Interface edits in a nanobody against a MarR family regulator

Target, a MarR family DNA-binding transcriptional regulator from Alicyclobacillaceae: MMHSAISEEQVRTFEEVLTKLSRVLQAHSPIKRFGLTPTQAYLLRHLYQEGKTKASDLARVADLSPGAVTQVCDELVKMQMVERKRSQEDRRVVFHEITNKGFEILSGLQQERCNIARQLLTELGSEDAEQFIRLMGRVVEFMEMQPIERKTRQTTDISS

Starting nanobody: QVQLVESGGGLVQAGGSLRLSCAASESISSFSVMGWFRQAPGPEREFVATIFRNNGKAYYRNSVKGRFTISRDNAKNTVYLQMNNMKPEDTAVYYCAASRSPSAVHYSDFDYWGQGTQVTVSS

Backbone model:
Amino acid sequence: MMHSAISEEQVRTFEEVLTKLSRVLQAHSPIKRFGLTPTQAYLLRHLYQEGKTKASDLARVADLSPGAVTQVCDELVKMQMVERKRSQEDRRVVFHEITNKGFEILSGLQQERCNIARQLLTELGSEDAEQFIRLMGRVVEFMEMQPIERKTRQTTDISS
Amino acid sequence: QVQLVESGGGLVQAGGSLRLSCAASESISSFSVMGWFRQAPGPEREFVATIFRNNGKAYYRNSVKGRFTISRDNAKNTVYLQMNNMKPEDTAVYYCAASRSPSAVHYSDFDYWGQGTQVTVSS
């Protein structure tokens, strides 16, 4: 009957490990080694997925001011990862599009993520790696089904 | 079941050309990205070229840019790789791959693969 009880020590240990894991994963992120900020990487990935995109749409999806998105895009253009074209139909409209160099950077980032994953799973060994992936998958599935409180509290003040 | 079948591989002299074909068992318009990867001795498949369904945008490995051209024919459910001015370093098994994700940028992002076709470039 009591075989399903979760101890307070298990809860505390889980929170400690999760916090440390988040910090370690950020510290080992390859984005900086590829010369990018997280925002630059996000916009580059968006341009890859969606194709050429208007500056105003980039500002909206990144939740940035028009000036901020212009600054980020200027740097990506300078790095030759993004090219900029004016619309022939409306010269006030500027499109941004990922270049082949930008694609290579995204592919390199994914390669490094795979390298890190391979190294970690190899350290665990095949049997433990299989179990770890299975358990992580169950956790992700559970968390994706949970409501996000900030969306449900948009109209209510939080004073606690 | 999605099946991808490559053809057109073989032996070619340096400087020569080959055209690879990849026939799909379902409409290629169901995939966001299709492409070609190659594998020489080693555990990882090397990106060669990809093409997007929506806008036809293609991306190439730098060492093949200007020499290789990826294209598609939706009516024939086929993707092609035209390989010109071939070099011995292009020797590999070439794989056709497809993904339903528009974010696919690396071989690990592709779920559907062909059996591979050998391409050998002699000097």

The site was mostly helical. The binder's CDR2 loop lay against target Tyr48, Glu97, Ile98 and Phe103, while CDR3 reached from target Tyr48 to the helix running from Phe103 to Cys114. Numbering is sequential along each chain, not by an antibody scheme. All structures and binding effects here were computed, not measured. Each candidate was compared with the parent, the best design so far.

1. Ala104Leu + Ser108Glu + Asp109Tyr. In CDR3, Ala104's backbone had hydrogen-bonded to target Tyr48, and Ser108 to target Gln110, which Asp109 grazed. The variant showed far poorer predicted binding. It had no reliable pose; the larger side chains may have crowded the loop.

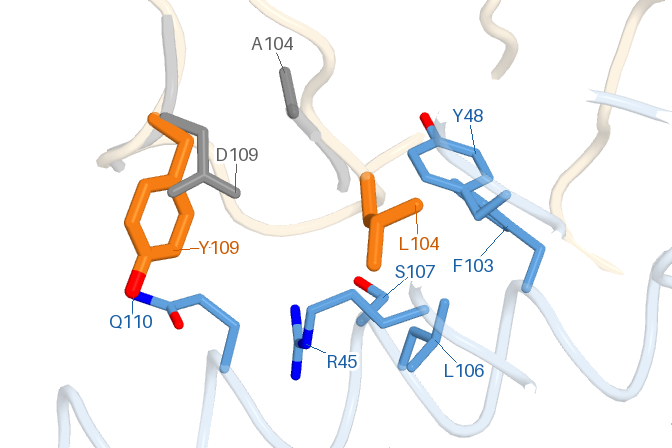
Ala104Leu and Asp109Tyr on the parent's pose, old side chains gray and new orange, with target Tyr48 and Gln110 in blue. The close-ups each come from a single predicted structure, whose polar contacts are dashed; only those that persist from model to model count as bonds in the text.

2. Tyr59Phe + Ser103Gln + Tyr107Ser. Tyr59 in CDR2 had rested against target Tyr48, Ile98 and Phe103; Ser103 met target Gln49, and Tyr107 skimmed target Gln111 and Arg118. The outcome was a predicted loss of binding. Phe59 kept the packing and Gln103 hydrogen-bonded to target Arg45 and Gln49, but bonds lost at binder Asn62, His106 and Ser108 perhaps outweighed the gains.

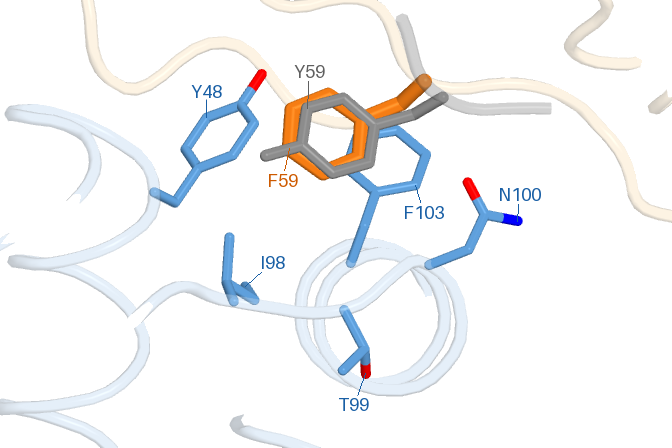
Tyr59Phe beside target Tyr48, Ile98 and Phe103.

3. Lys57Tyr + Val105Arg. Lys57 had formed a salt bridge with target Glu97, while Val105 nestled among target Tyr48, Phe103, Leu106 and Ser107. Given these edits, the model expected greatly diminished binding. No dependable complex emerged, plausibly because a long, charged side chain entered a largely hydrophobic patch and the salt bridge was removed.

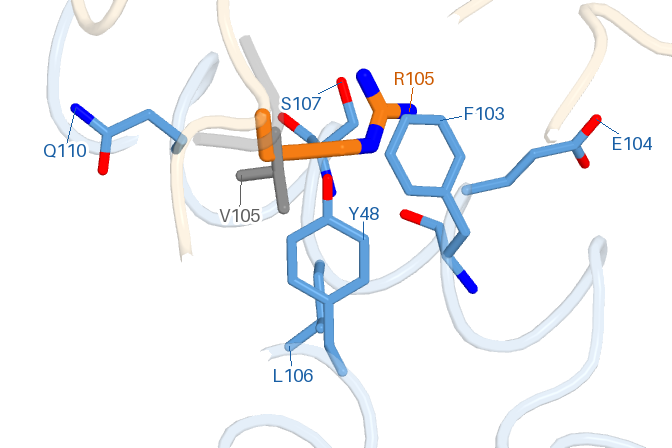
Val105Arg on the parent's pose, among target Tyr48, Phe103 and Leu106.

4. Phe52Tyr + Lys57Tyr + Val105Thr. Phe52 had leaned on target Tyr48, Lys57 paired with target Glu97, and Val105 occupied the hydrophobic patch. Bearing these edits, the binder was predicted to bind far less strongly. Its placement was uncertain. Threonine is valine-sized, so its polarity was a suspect, as was the repeated Lys57Tyr.

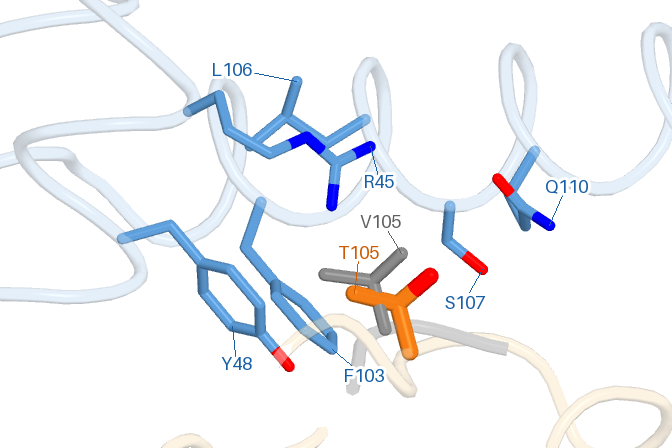
Val105Thr among target Tyr48, Phe103 and Leu106.

5. Pro102Leu + Ser103Ile + Ser108Gly. Pro102 had brushed target Tyr48 and Gln49, Ser103 touched target Gln49, and Ser108 bonded to target Gln110. The variant was dropped: its computed binding was much worse. No clear pose formed; removing proline and adding glycine may have loosened CDR3.

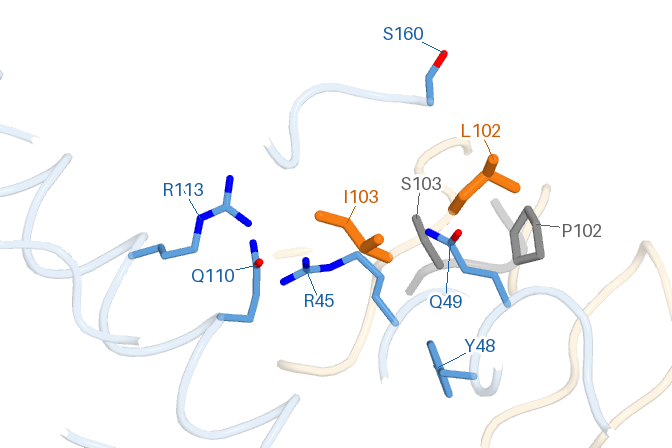
Ser103Ile and Pro102Leu near target Arg45, Tyr48 and Gln49.

6. His106Tyr + Ser108Leu. His106 had lain against target Gln110, Gln111 and Cys114, hydrogen-bonding to Gln111; Ser108 bonded to target Gln110. The variant showed far better predicted binding and became the parent. Tyr106 kept the packing without the bond, Leu108 reached target Cys114, and binder Asp109 took over bonding to target Gln110. Covering the fairly nonpolar cysteine probably mattered more than the original hydrogen bonds.

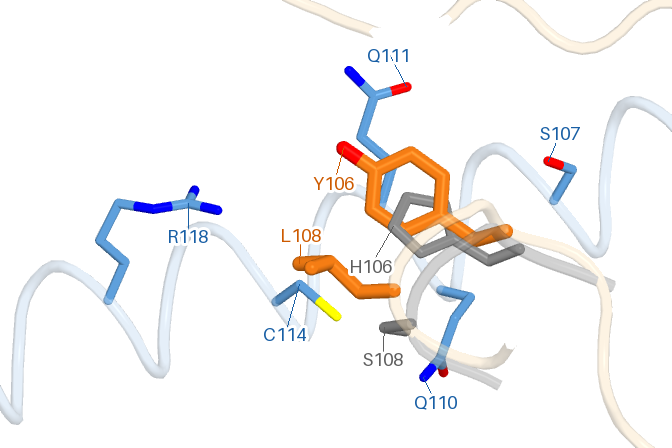
His106Tyr and Ser108Leu beside target Gln110, Gln111 and Cys114.

7. Ala104Phe + Tyr106Val + Tyr107Lys. Ala104's backbone had bonded to target Tyr48, Tyr106 covered target Gln110, Gln111 and Cys114, and Tyr107 grazed target Arg118. The outcome was a large predicted loss. Without a trustworthy pose, crowding at binder position 104 and lost ring packing at 106 remained guesses.

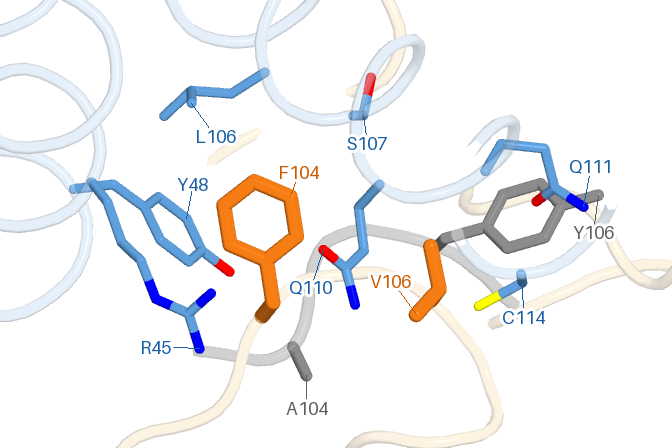
Tyr106Val and Ala104Phe with target Tyr48, Gln110 and Cys114.

8. Tyr59Asn + Asp109Leu. Tyr59 had contacted target Tyr48, Ile98 and Phe103, and Asp109 bonded to target Gln110. The model expected sharply diminished binding. It found no settled arrangement, perhaps because asparagine could not replace the ring's hydrophobic surface and leucine's side chain could not hydrogen-bond.

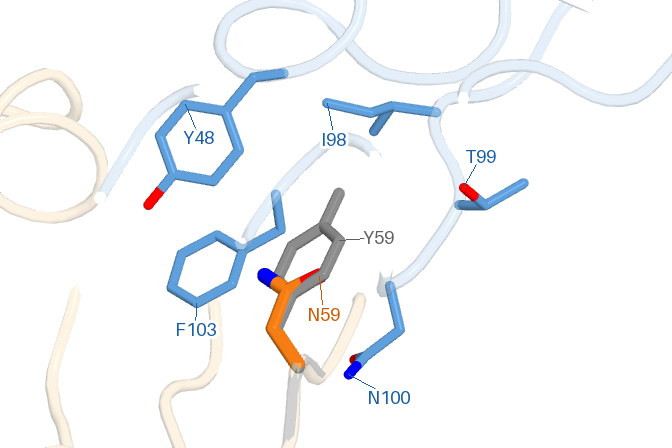
Tyr59Asn on the parent's pose, beside target Tyr48, Ile98 and Phe103.

9. Asn55Asp + Tyr106Val + Asp109Asn. Asn55 had skimmed target Gly51, Tyr106 covered the target helix near Cys114, and Asp109 bonded to target Gln110. So edited, the binder was predicted to bind much less strongly. It again lacked a reliable pose, and sharing Tyr106Val with candidate 7 cast suspicion on losing that ring.

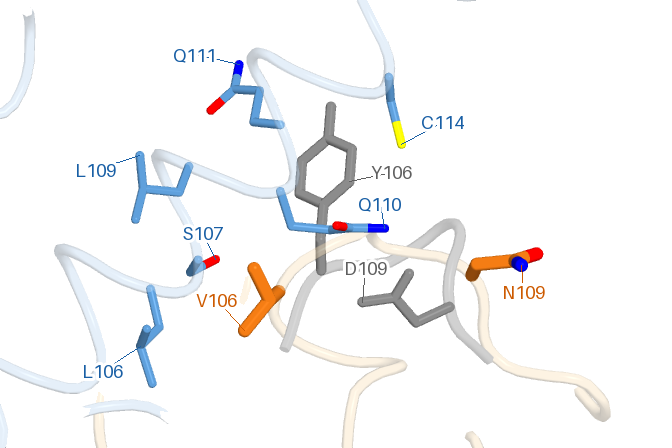
Tyr106Val and Asp109Asn on the parent's pose, near target Gln110, Gln111 and Cys114.

10. Met34Val + Asn55Tyr + Pro102Arg. Met34 in CDR1 had made no lasting contact; Asn55 brushed target Gly51, and Pro102 target Tyr48 and Gln49. This was a keeper, predicted to bind better, and became the parent. Tyr55 bonded to target Tyr48's backbone and lay against Glu50 and Gly51. Arg102 bonded to target Gln49's backbone and formed a salt bridge with Glu50. Engaging this helix end likely helped, while Val34 stayed out of contact.

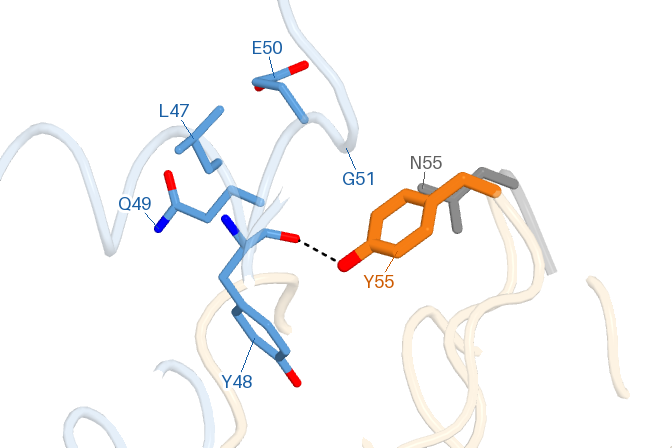
Asn55Tyr beside target Tyr48, Glu50 and Gly51.

11. Tyr59Phe + Ala104Tyr + Tyr106His. Tyr59 and Ala104's backbone had both met target Tyr48, while Tyr106 covered target Gln110, Gln111 and Cys114. The variant showed far poorer modelled binding. Phe59 packed as before, and His106 regained its bond to target Gln111. Tyr104 pressed on target Arg45 and Gln110, possibly displacing CDR3, since binder Ser103 and Val105 lost hydrogen bonds.

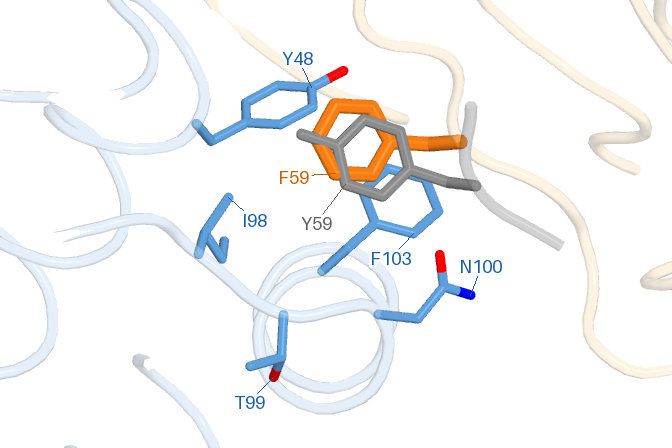
Tyr59Phe with target Tyr48, Ile98 and Phe103.

12. Phe52Asn + Tyr55Thr + Tyr59Phe. All three CDR2 rings had touched target Tyr48, with Tyr55 bonding to its backbone. The outcome was a predicted gain, making this the parent. Asn52 hydrogen-bonded to target Tyr48's backbone and side chain, and binder Asn54 to target Gln49's backbone. Thr55 still met target Glu50 and Gly51, and Phe59 retained its packing. Smaller polar residues may have let the loop fit more closely.

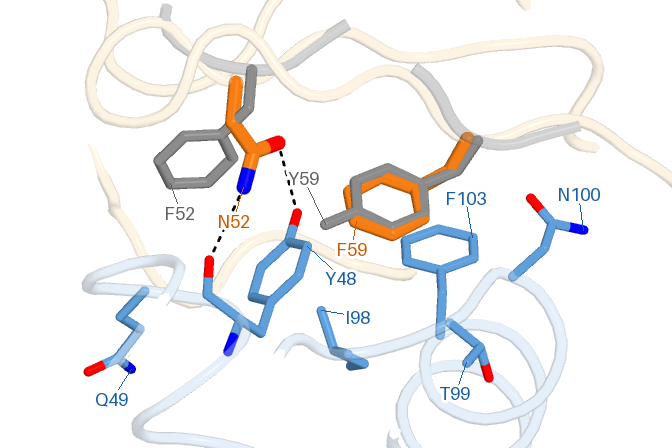
Tyr59Phe and Phe52Asn near target Tyr48, Gln49 and Phe103.

13. Val33Ile + Thr55Asp. Val33 in CDR1 had grazed target Tyr48, and Thr55 touched target Glu50 and Gly51. The model expected essentially unaltered binding, so the parent stayed. Ile33 gained packing against target Tyr48, perhaps offset by Asp55 approaching the like-charged target Glu97 and binder Asn52 losing a bond.

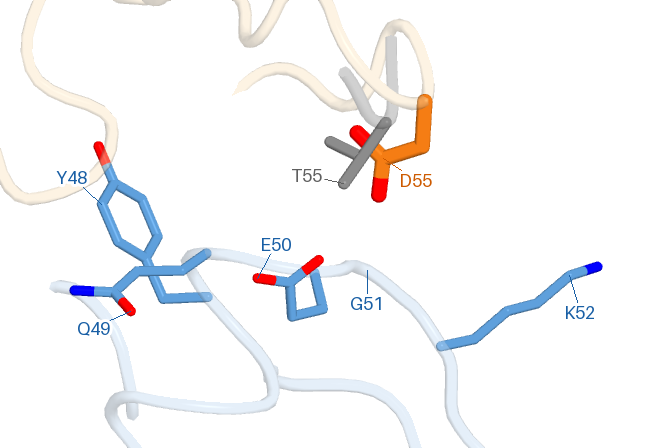
Thr55Asp beside target Glu50, Gly51 and Lys52.

14. Arg102Ala + Tyr106Arg + Asp109Glu. Arg102 had paired with target Glu50, Tyr106 reached target Cys114, and Asp109 bonded to target Gln110. With these edits, the binder was predicted to bind far less strongly. Glu109 kept its bond, but the salt bridge vanished, Arg106 left target Cys114 for Ser107, and binder Asn52 and Asn54 lost bonds. Both ends of the interface seemed to suffer.

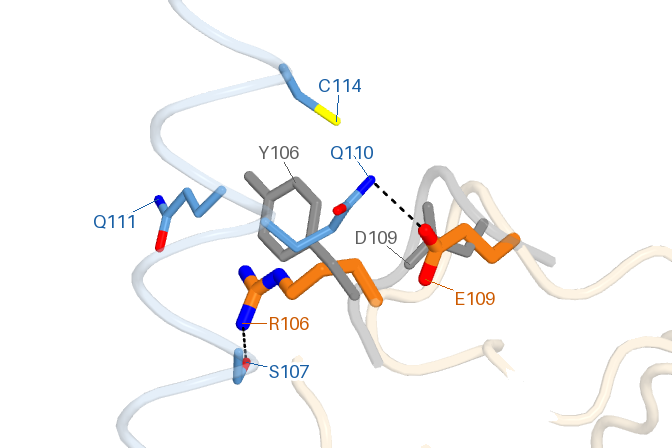
Tyr106Arg and Asp109Glu with target Ser107, Gln110 and Cys114.

15. Phe59Met + Ser103Thr + Val105His. Phe59 and Val105 had shared target Tyr48 and Phe103, and Ser103 hydrogen-bonded to target Gln49. The variant was dropped, with much worse predicted binding. Met59 slipped off target Tyr48 and Ile98, Thr103 lost the bond, and binder Asn52 loosened from target Tyr48. These losses probably outweighed His105's new bond to target Leu106's backbone.

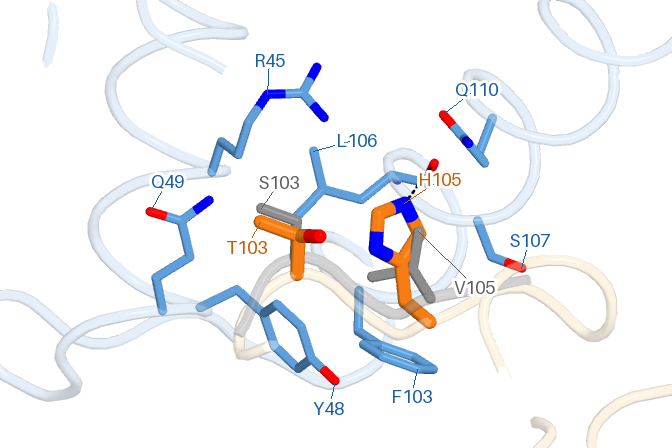
Val105His and Ser103Thr near target Gln49, Phe103 and Leu106.

16. Phe59Tyr + Arg102Tyr + Ser103Thr. Phe59 had rested on target Tyr48, Ile98 and Phe103, while Arg102 and Ser103 engaged target Glu50 and Gln49. The variant showed poorer predicted binding. Tyr59 packed similarly, but Tyr102 and Thr103 merely touched target Gln49, suggesting that the lost salt bridge and hydrogen bond mattered.

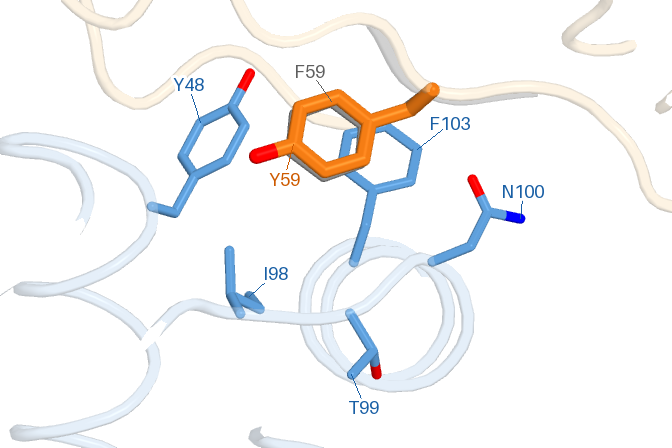
Phe59Tyr beside target Tyr48, Ile98 and Phe103.

17. Val33Ile + Phe59Leu + Tyr106Leu. Val33 had skimmed target Tyr48, Phe59 lay against target Tyr48, Ile98 and Phe103, and Tyr106 against target Gln110, Gln111 and Cys114. The outcome was a large predicted loss. No convincing pose remained. Val33Ile had been tolerated in candidate 13, so replacing the flat rings was the likelier cause.

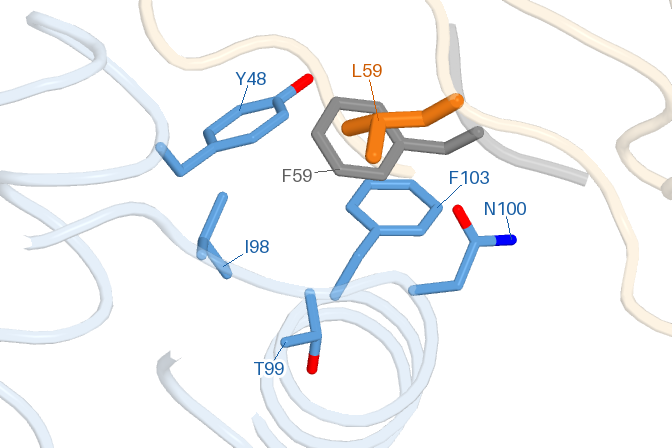
Phe59Leu with target Tyr48, Ile98 and Phe103.

The best design was candidate 12, predicted to bind far better than the start. It carried Met34Val + Phe52Asn + Asn55Thr + Tyr59Phe + Pro102Arg + His106Tyr + Ser108Leu.

Final nanobody: QVQLVESGGGLVQAGGSLRLSCAASESISSFSVVGWFRQAPGPEREFVATINRNTGKAFYRNSVKGRFTISRDNAKNTVYLQMNNMKPEDTAVYYCAASRSRSAVYYLDFDYWGQGTQVTVSS

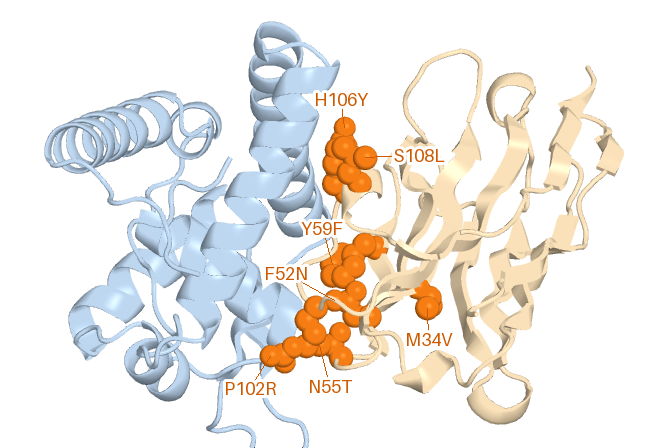
The final complex, target pale blue and binder pale orange, with side chains that differ from the start as orange spheres.

Because edits always came in groups, preferences at single positions remained inferences. The predictions favored phenylalanine or tyrosine at binder position 59 and valine at 105 against target Tyr48 and Phe103, with binder Tyr106 and Leu108 covering target Cys114. Around that core they favored polar partners: binder Asn52, Ser103 and Asp109 for target Tyr48, Gln49 and Gln110, and binder Lys57 and Arg102 for target Glu97 and Glu50. They disfavored candidates with bulk at binder position 104, polar or charged side chains at 105, no aromatic ring at 59 or 106, or either of those salt bridges removed.